Interviewer: The target is a redoxin superfamily protein from Pseudomonadota. Which surface does this minibinder cover?
Target: MTRMLTWLCIPLMLVATFTLRAEDINKPVPVPTCMLTPFEGGQAYDLQQFKGKVVYIDFWASWCASCAKSFPYLNTLNDSFKDKGLQVVGINVDENSQDAKTFLVNHPAQFTVASDASKQCATGFAVEAMPSTFLIDKKGVIRYVHLGYRPGETAELQHKVEQLLAER
Starting binder: VSEEEEEEEEEYQEYKRSRKKQRAYRKKNKKYSPLSQKELKEFDEYYDRVIEEFEEKRKKRRQ

This is the structural model for those sequences.
């Protein structure tokens, strides 16, 4: 007499139920609310007006040697992608606007330049050194932050711009 | 002293002044940062390397 045990013990595989806290680990960093002044004068504005574009922010100062080295790259980037939905914005943090104007004579900008005379933008972005780069997607979310400028890094930065431009 | 040597000396002095101003700026504005300590270290190392390269060029000119 053979007793067959027909009890199927299904091992309780812990199926990872979706307990995603995607917001906690991938939470977008919103662009700070701050006012910028056009360098040639005009109405102050904020970065919200650029929603729908990828925004390449470059914080710079007249005393920043590596900022001067970056401007030819920023001009090339602007020329290559401005018609593809890129907005390059050079944000100046000098307290004395004449120092910034002298810098721009020696290092012409072919991209948008604005003044952060109130330091509201530099404070909001927590800028720690010059230059500082912030890549903002079409929805106004900061996606990438880079500190400084080294000539060997331009290909990676351009690749990140291209990725953001390809997003909806 | 050639024009090239004068330009390199000016750039060297500009980088030294810029490094001092960078340190002063960071000290005044270090309250909130999305950046890691690694990126700050790499920033400082790059400035040091640029200045060292100029110093090596200046040293070779004296030979």
């Amino acid at each position: 007499m053979t007793r067959m045990l027909t009890w199927l013990c299904i091992p309780l595989m812990l199926v990872a139920t979706f307990t995603l806290r995607a917001e906690d680990i991938n939470k977008p960093v919103p662009v700070p609310t701050c006012m910028l002044t056009p360098f040639e004068g005009g109405q102050a504005y904020d970065l919200q007006q650029f929603k729908g574009k990828v925004v390449y922010i470059d914080f710079w100062a007249s005393w920043c040697a590596s900022c001067a080295k970056s401007f030819p790259y920023l001009n090339t980037l602007n020329d290559s992608f401005k018609d593809k939905g890129l907005q390059v914005v050079g944000i100046n943090v000098d307290e004395n606007s004449q120092d910034a104007k002298t810098f721009l004579v020696n290092h012409p900008a072919q991209f948008t330049v604005a003044s952060d005379a109130s330091k509201q933008c530099a404070t909001g972005f927590a800028v720690e050194a010059m230059p500082s780069t912030f890549l903002i997607d079409k929805k106004g979310v900061i996606r990438y932050v880079h500190l400084g400028y080294r000539p060997g890094e331009t290909a990676e930065l351009q690749h990140k711009v291209e990725q953001l431009l390809a997003e909806r | 002293v050639s024009e090239e040597e004068e330009e390199e000396e000016e750039e060297y002095q500009e980088y030294k002044r810029s490094r001092k101003k960078q340190r002063a700026y960071r000290k005044k504005n270090k309250k909130y940062s999305p950046l890691s300590q690694k990126e700050l270290k790499e920033f400082d190392e790059y400035y040091d390397r640029v200045i060292e390269e100029f110093e090596e060029k200046r040293k070779k000119r004296r030979q």

Designer: Mostly loops. The binder's first helix lies against target W63, A65 and M130, and its second reaches L147 and R150, with target E128 between them. Structures and binding outcomes here are all predictions from modelled interfaces, never measurements.

Interviewer: Take binder swaps R26->M and Y32->E. Both old residues graze target E128, and Y32 also A126. What is the expected outcome?

Designer: Probably unchanged binding, so neither stays. M26 rests against target A129, while E32 makes no lasting contact and binder Y47 leaves target S66. Gains and losses may cancel.

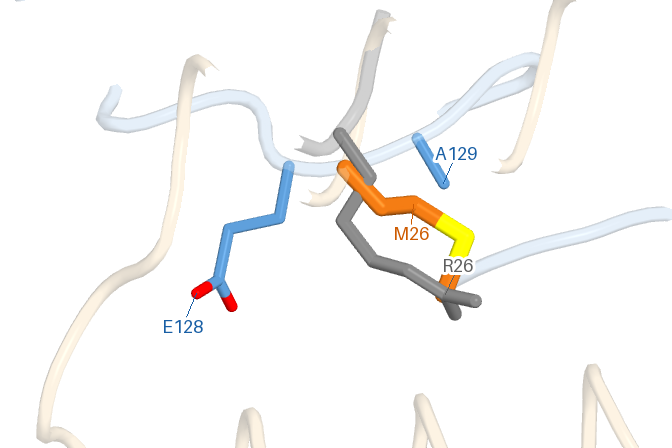
R26->M near target E128 and A129, with the old side chain gray, the new orange and target residues blue. Each close-up shows one of several predicted models, with close polar atoms joined by dashes; a bond that most other predictions lack is treated as absent in the text.

Interviewer: Binder L40 sits against target E128 and L147, and E42 skims R150. What impact do L40->H and E42->M have?

Designer: Predicted strength is about the same, so neither is kept. H40 trades L147 for a hydrogen bond to E128, and M42 meets R150, but binder Y25 and Y47 lose bonds to the target backbone.

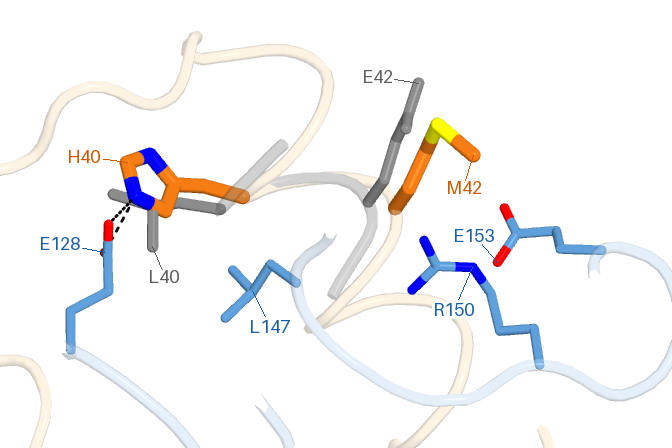
L40->H and E42->M with target E128, L147 and R150.

Interviewer: Binder loop lysines K30 and K31 have no regular target partner. Would K30->A and K31->S disrupt binding?

Designer: No, predicted binding improves, and this mutant becomes the current lead. A30 nestles against target E128, S31 brushes it, and binder R26 bonds to its backbone, though binder Y47 loses its hold on target S66. Smaller side chains may let the loop settle closer.

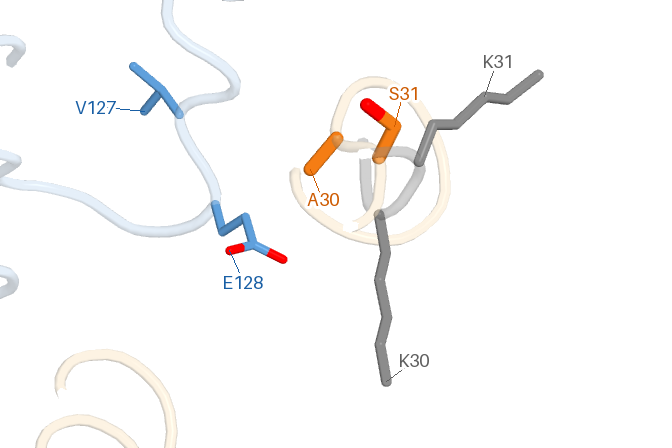
K30->A and K31->S beside target V127 and E128.

Interviewer: Binder K28 grazes target E95, and L35 now touches V29. Are K28->Q and L35->I likely to make it stickier?

Designer: No, likely less sticky, so both go. Q28 loses contact, I35 moves to target V145, and binder R26 and A30 release target E128. Isoleucine's branching may unsettle the nearby loop.

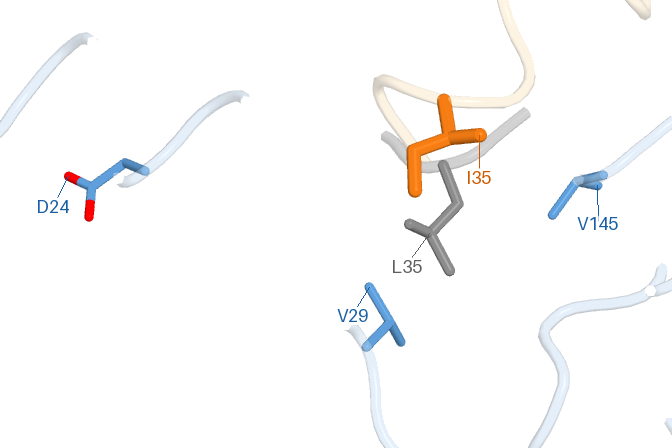
L35->I with target D24, V29 and V145.

Interviewer: Binder R26 hydrogen-bonds to target E128's backbone, and Q37 also bonds to E128. How do R26->N and Q37->K change binding?

Designer: They sharply erode predicted binding and are dropped. No reliable bound arrangement emerges, so the contacts cannot tell us why.

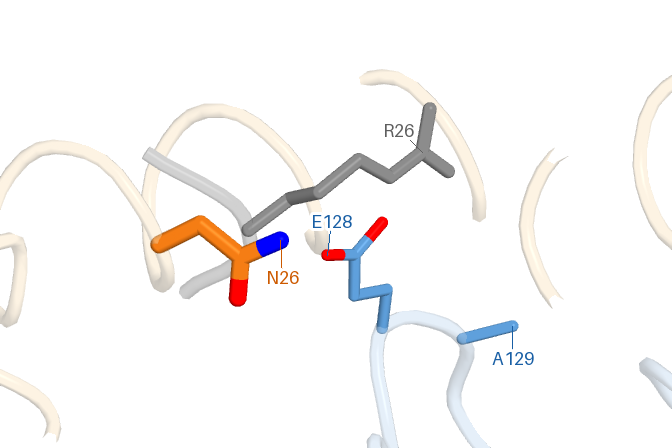
R26->N near target E128 and A129.

Interviewer: Binder Q22 touches target W63 and M130, bonding to the M130 backbone, while P34 skims D24. What should we expect from Q22->M and P34->E?

Designer: Probably diminished binding, so the current lead stands. The binder sits differently, with M22 against W63 and target V127 through M130, and E34 out of contact. Methionine cannot make glutamine's hydrogen bond, which may help position the helix.

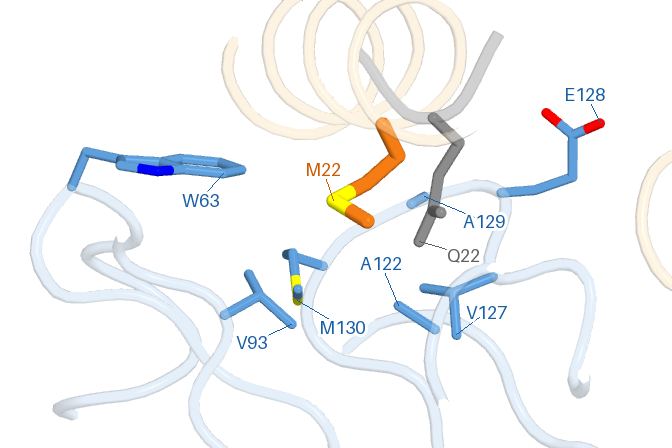
Q22->M with target W63 and V127 through M130, the old binder overlaid on the new pose.

Interviewer: With binder L40 still against target E128 and L147, and E42 skimming R150, what is the impact of L40->S and E42->N?

Designer: Predicted strength decreases, and neither stays. S40 only brushes E128, N42 finds no partner, and binder Y25 and R26 lose bonds to the target backbone. Serine is probably too small to fill leucine's space.

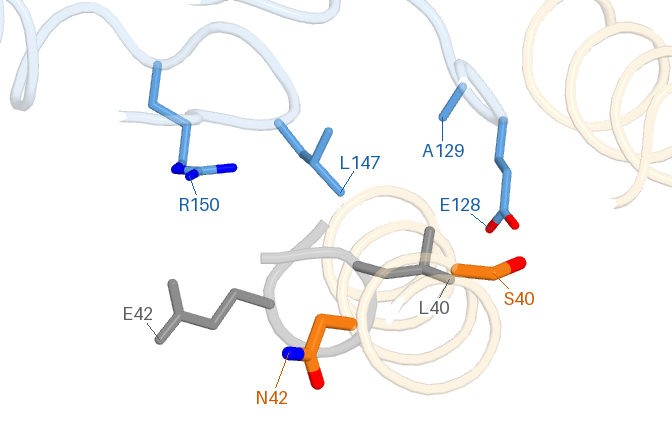
L40->S and E42->N with target E128, L147 and R150.

Interviewer: Binder S31 lightly touches target A126 and E128, and Y47 grazes A65 and S66. Would S31->H and Y47->T disrupt binding?

Designer: No, predicted binding looks undisturbed, and the current lead remains. H31 keeps the same light touch and T47 loses contact, suggesting the tyrosine contributes little here.

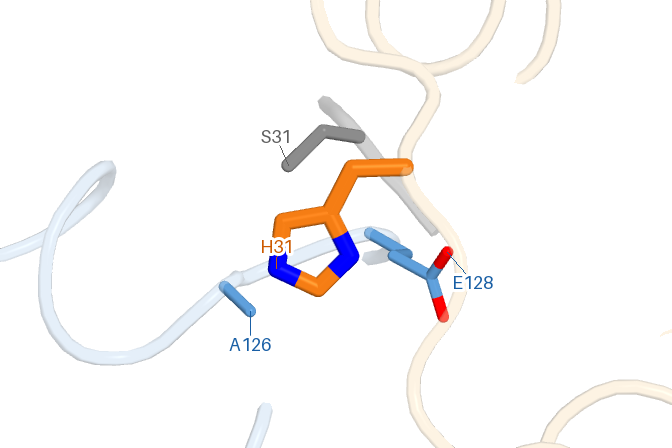
S31->H beside target A126 and E128.

Interviewer: Are Q22->W and S31->K likely to make it stickier? Binder Q22 holds target W63 and M130, and S31 brushes A126 and E128.

Designer: No, likely far less sticky, so both go. The model finds no convincing placement. Tryptophan may be too bulky there, but no contacts are available to confirm that.

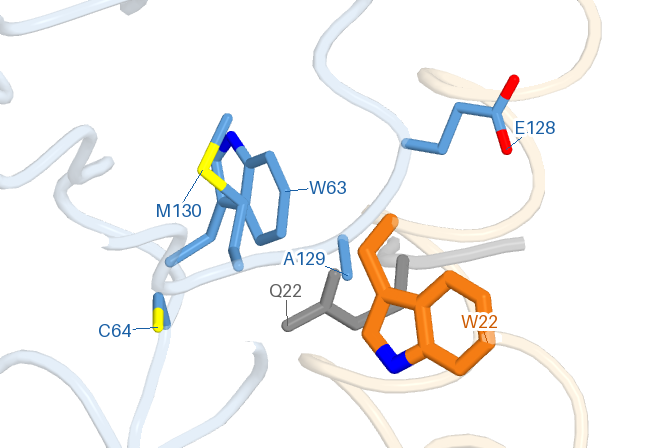
Q22->W with target W63, C64 and M130.

Interviewer: Binder A30 and L40 both lean on target E128, and L40 also on L147. How do A30->F and L40->H change binding?

Designer: They greatly weaken predicted binding and are discarded. F30 still touches E128, and H40 again trades L147 for a bond to E128, while binder R26 and S36 lose their bonds to it. H40 is tolerated in the earlier mutant, so F30 may crowd the loop, though the backgrounds differ.

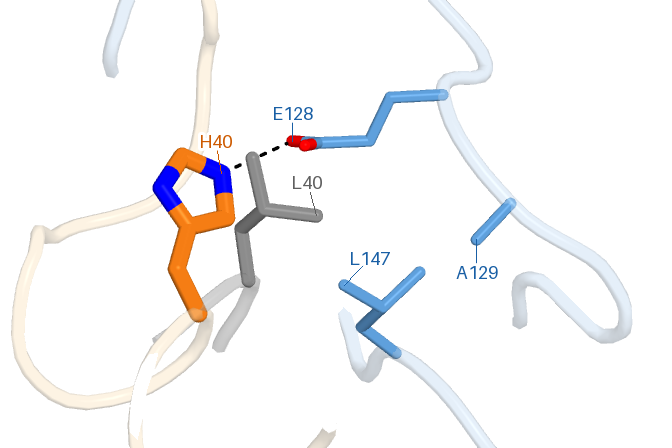
L40->H with target E128, A129 and L147.

Interviewer: Binder Y25 lies against target W63, K119, V127, E128 and M130, bonding to the V127 backbone, and Q37 bonds to E128. What is expected from Y25->W and Q37->N?

Designer: Probably unchanged binding, so neither is adopted. W25 keeps those contacts and adds target V93 and A122, while N37 lets go of E128. The site seems to accept either large aromatic ring.

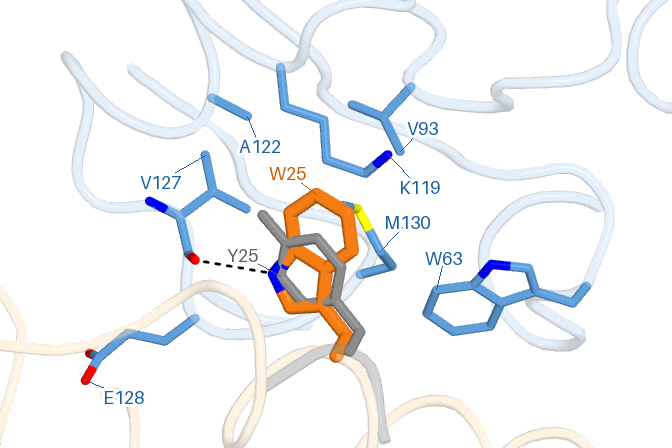
Y25->W with target W63, V93, A122, V127 and M130.

Interviewer: Binder S36 bonds to target E128 and touches L147, and Y46 rests on R150. What impact do S36->M and Y46->V have?

Designer: Predicted strength increases, making this the current lead. M36 keeps L147 without the hydrogen bond, and V46 keeps R150. The binder shifts, and S31 takes over from R26 and A30 at E128 with a backbone hydrogen bond. Methionine plausibly suits this greasy strand, though both swaps share the credit.

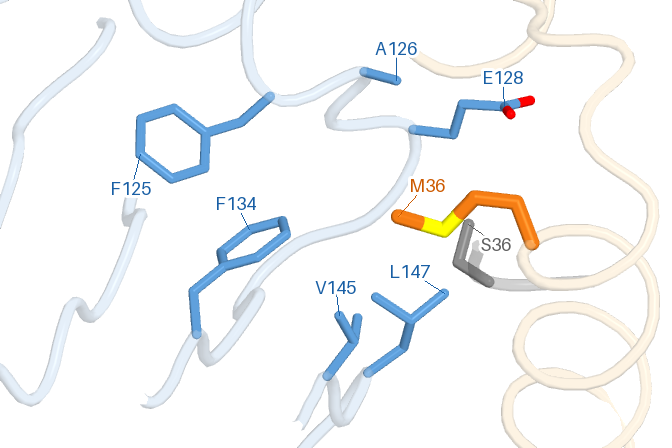
S36->M with target E128, F134, V145 and L147.

Interviewer: Binder S33 now lacks a regular partner, and E39 lies against target L147. Would S33->N and E39->L disrupt binding?

Designer: No, predicted binding is enhanced, and both join the current lead. N33 grazes target A126, L39 covers V145 and L147, and binder M36 gains A126. Replacing a charge with leucine beside nonpolar residues is the likely benefit, although neither swap appears alone.

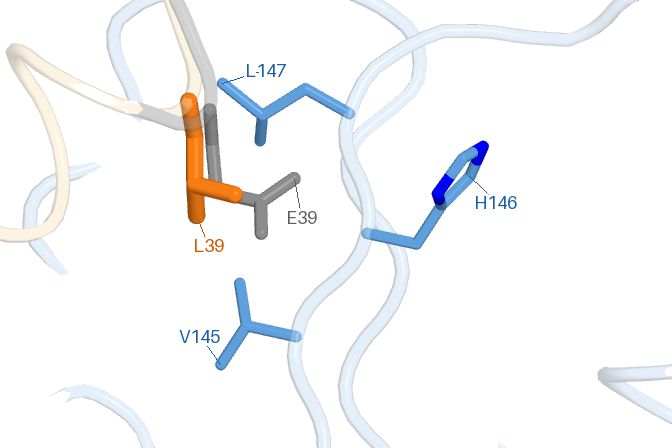
E39->L with target V145, H146 and L147.

Interviewer: Binder Q22 still holds target W63 and M130, and P34 skims E23. Are Q22->N and P34->G likely to make it stickier?

Designer: No, likely much less sticky, so neither stays. N22 retains the M130 backbone bond and G34 loses contact. Binder S18 loses its bond to W63, and M36 leaves target F134. A shorter amide may displace the first helix, and glycine may loosen the second.

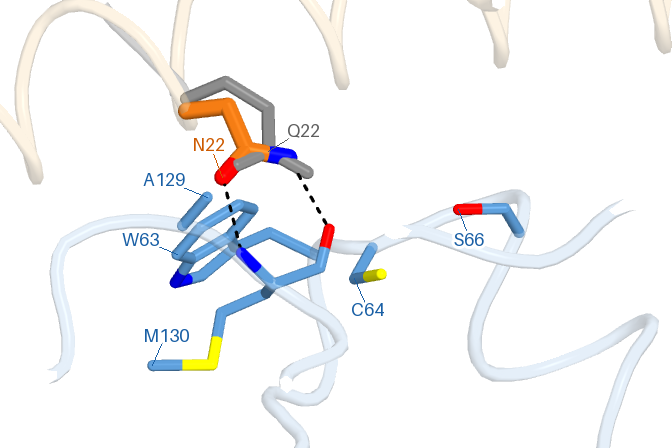
Q22->N with target W63, A129 and M130.

Interviewer: How does binding change if Q22->N is paired with R26->Q, where the binder's arginine now only brushes target E128?

Designer: Predicted binding erodes, so this pair goes too. N22 keeps glutamine's partners and Q26 grazes E128 and A129, so the contacts do not explain it. Both N22 mutants fare worse, which suggests glutamine's length matters.

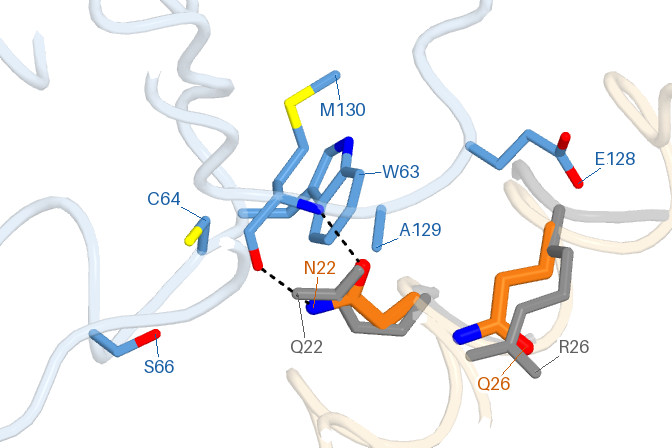
Q22->N and R26->Q with target W63, E128, A129 and M130.

Interviewer: Binder E10 has no regular target contact, and V50 touches target R150. What is the expected outcome of E10->R and V50->E?

Designer: Probably unchanged binding, so the current lead stays. R10 remains unengaged and E50 merely skims R150. Opposite charges nearby do not guarantee a salt bridge.

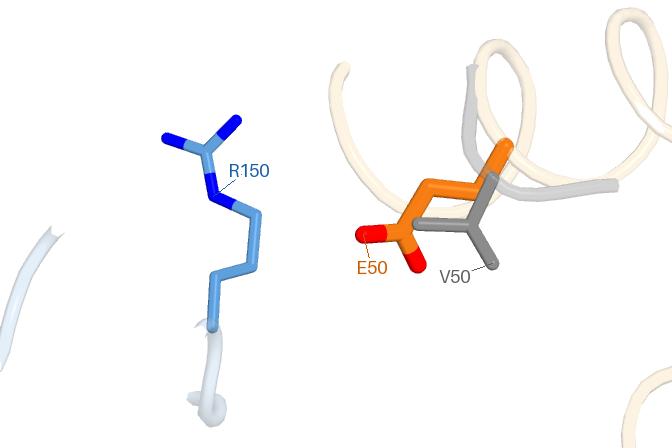
V50->E beside target R150.

Interviewer: Which design is best overall?

Designer: The one carrying K30->A, K31->S, S33->N, S36->M, E39->L and Y46->V, predicted to bind far better than the start.
Final binder: VSEEEEEEEEEYQEYKRSRKKQRAYRKKNASYNPLMQKLLKEFDEVYDRVIEEFEEKRKKRRQ

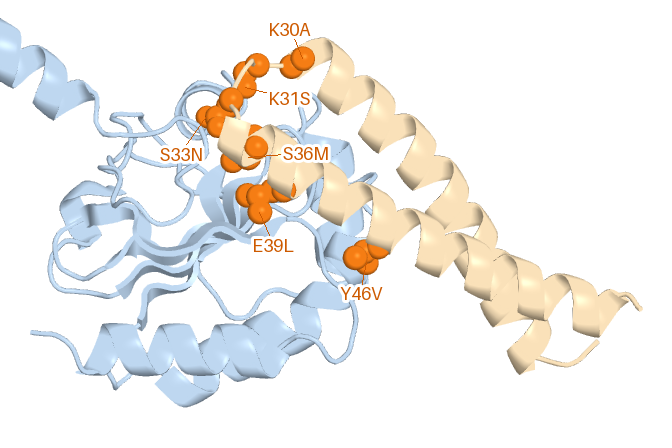
The final complex, target pale blue and binder pale orange, with side chains that differ from the start as orange spheres.

Interviewer: What does this target want from a binder?

Designer: Around target W63, A65 and M130, the predictions favor binder S18 and Q22 for hydrogen bonds to the target backbone, Y15 and K21 for packing, and a large aromatic at 25. They favor nonpolar binder M36, L39, L40 and F43 around target L147, and small residues at 30 and 31 beside target E128, though histidine is tolerated at 31. At the edges, binder E11, K28 and E53 form salt bridges with target K69, E95 and R150.

They argue against replacing Q22, shrinking L40 to serine, putting a bulky ring at 30, or combining R26->N with Q37->K. Since the swaps all come in pairs, each single-position lesson remains an inference.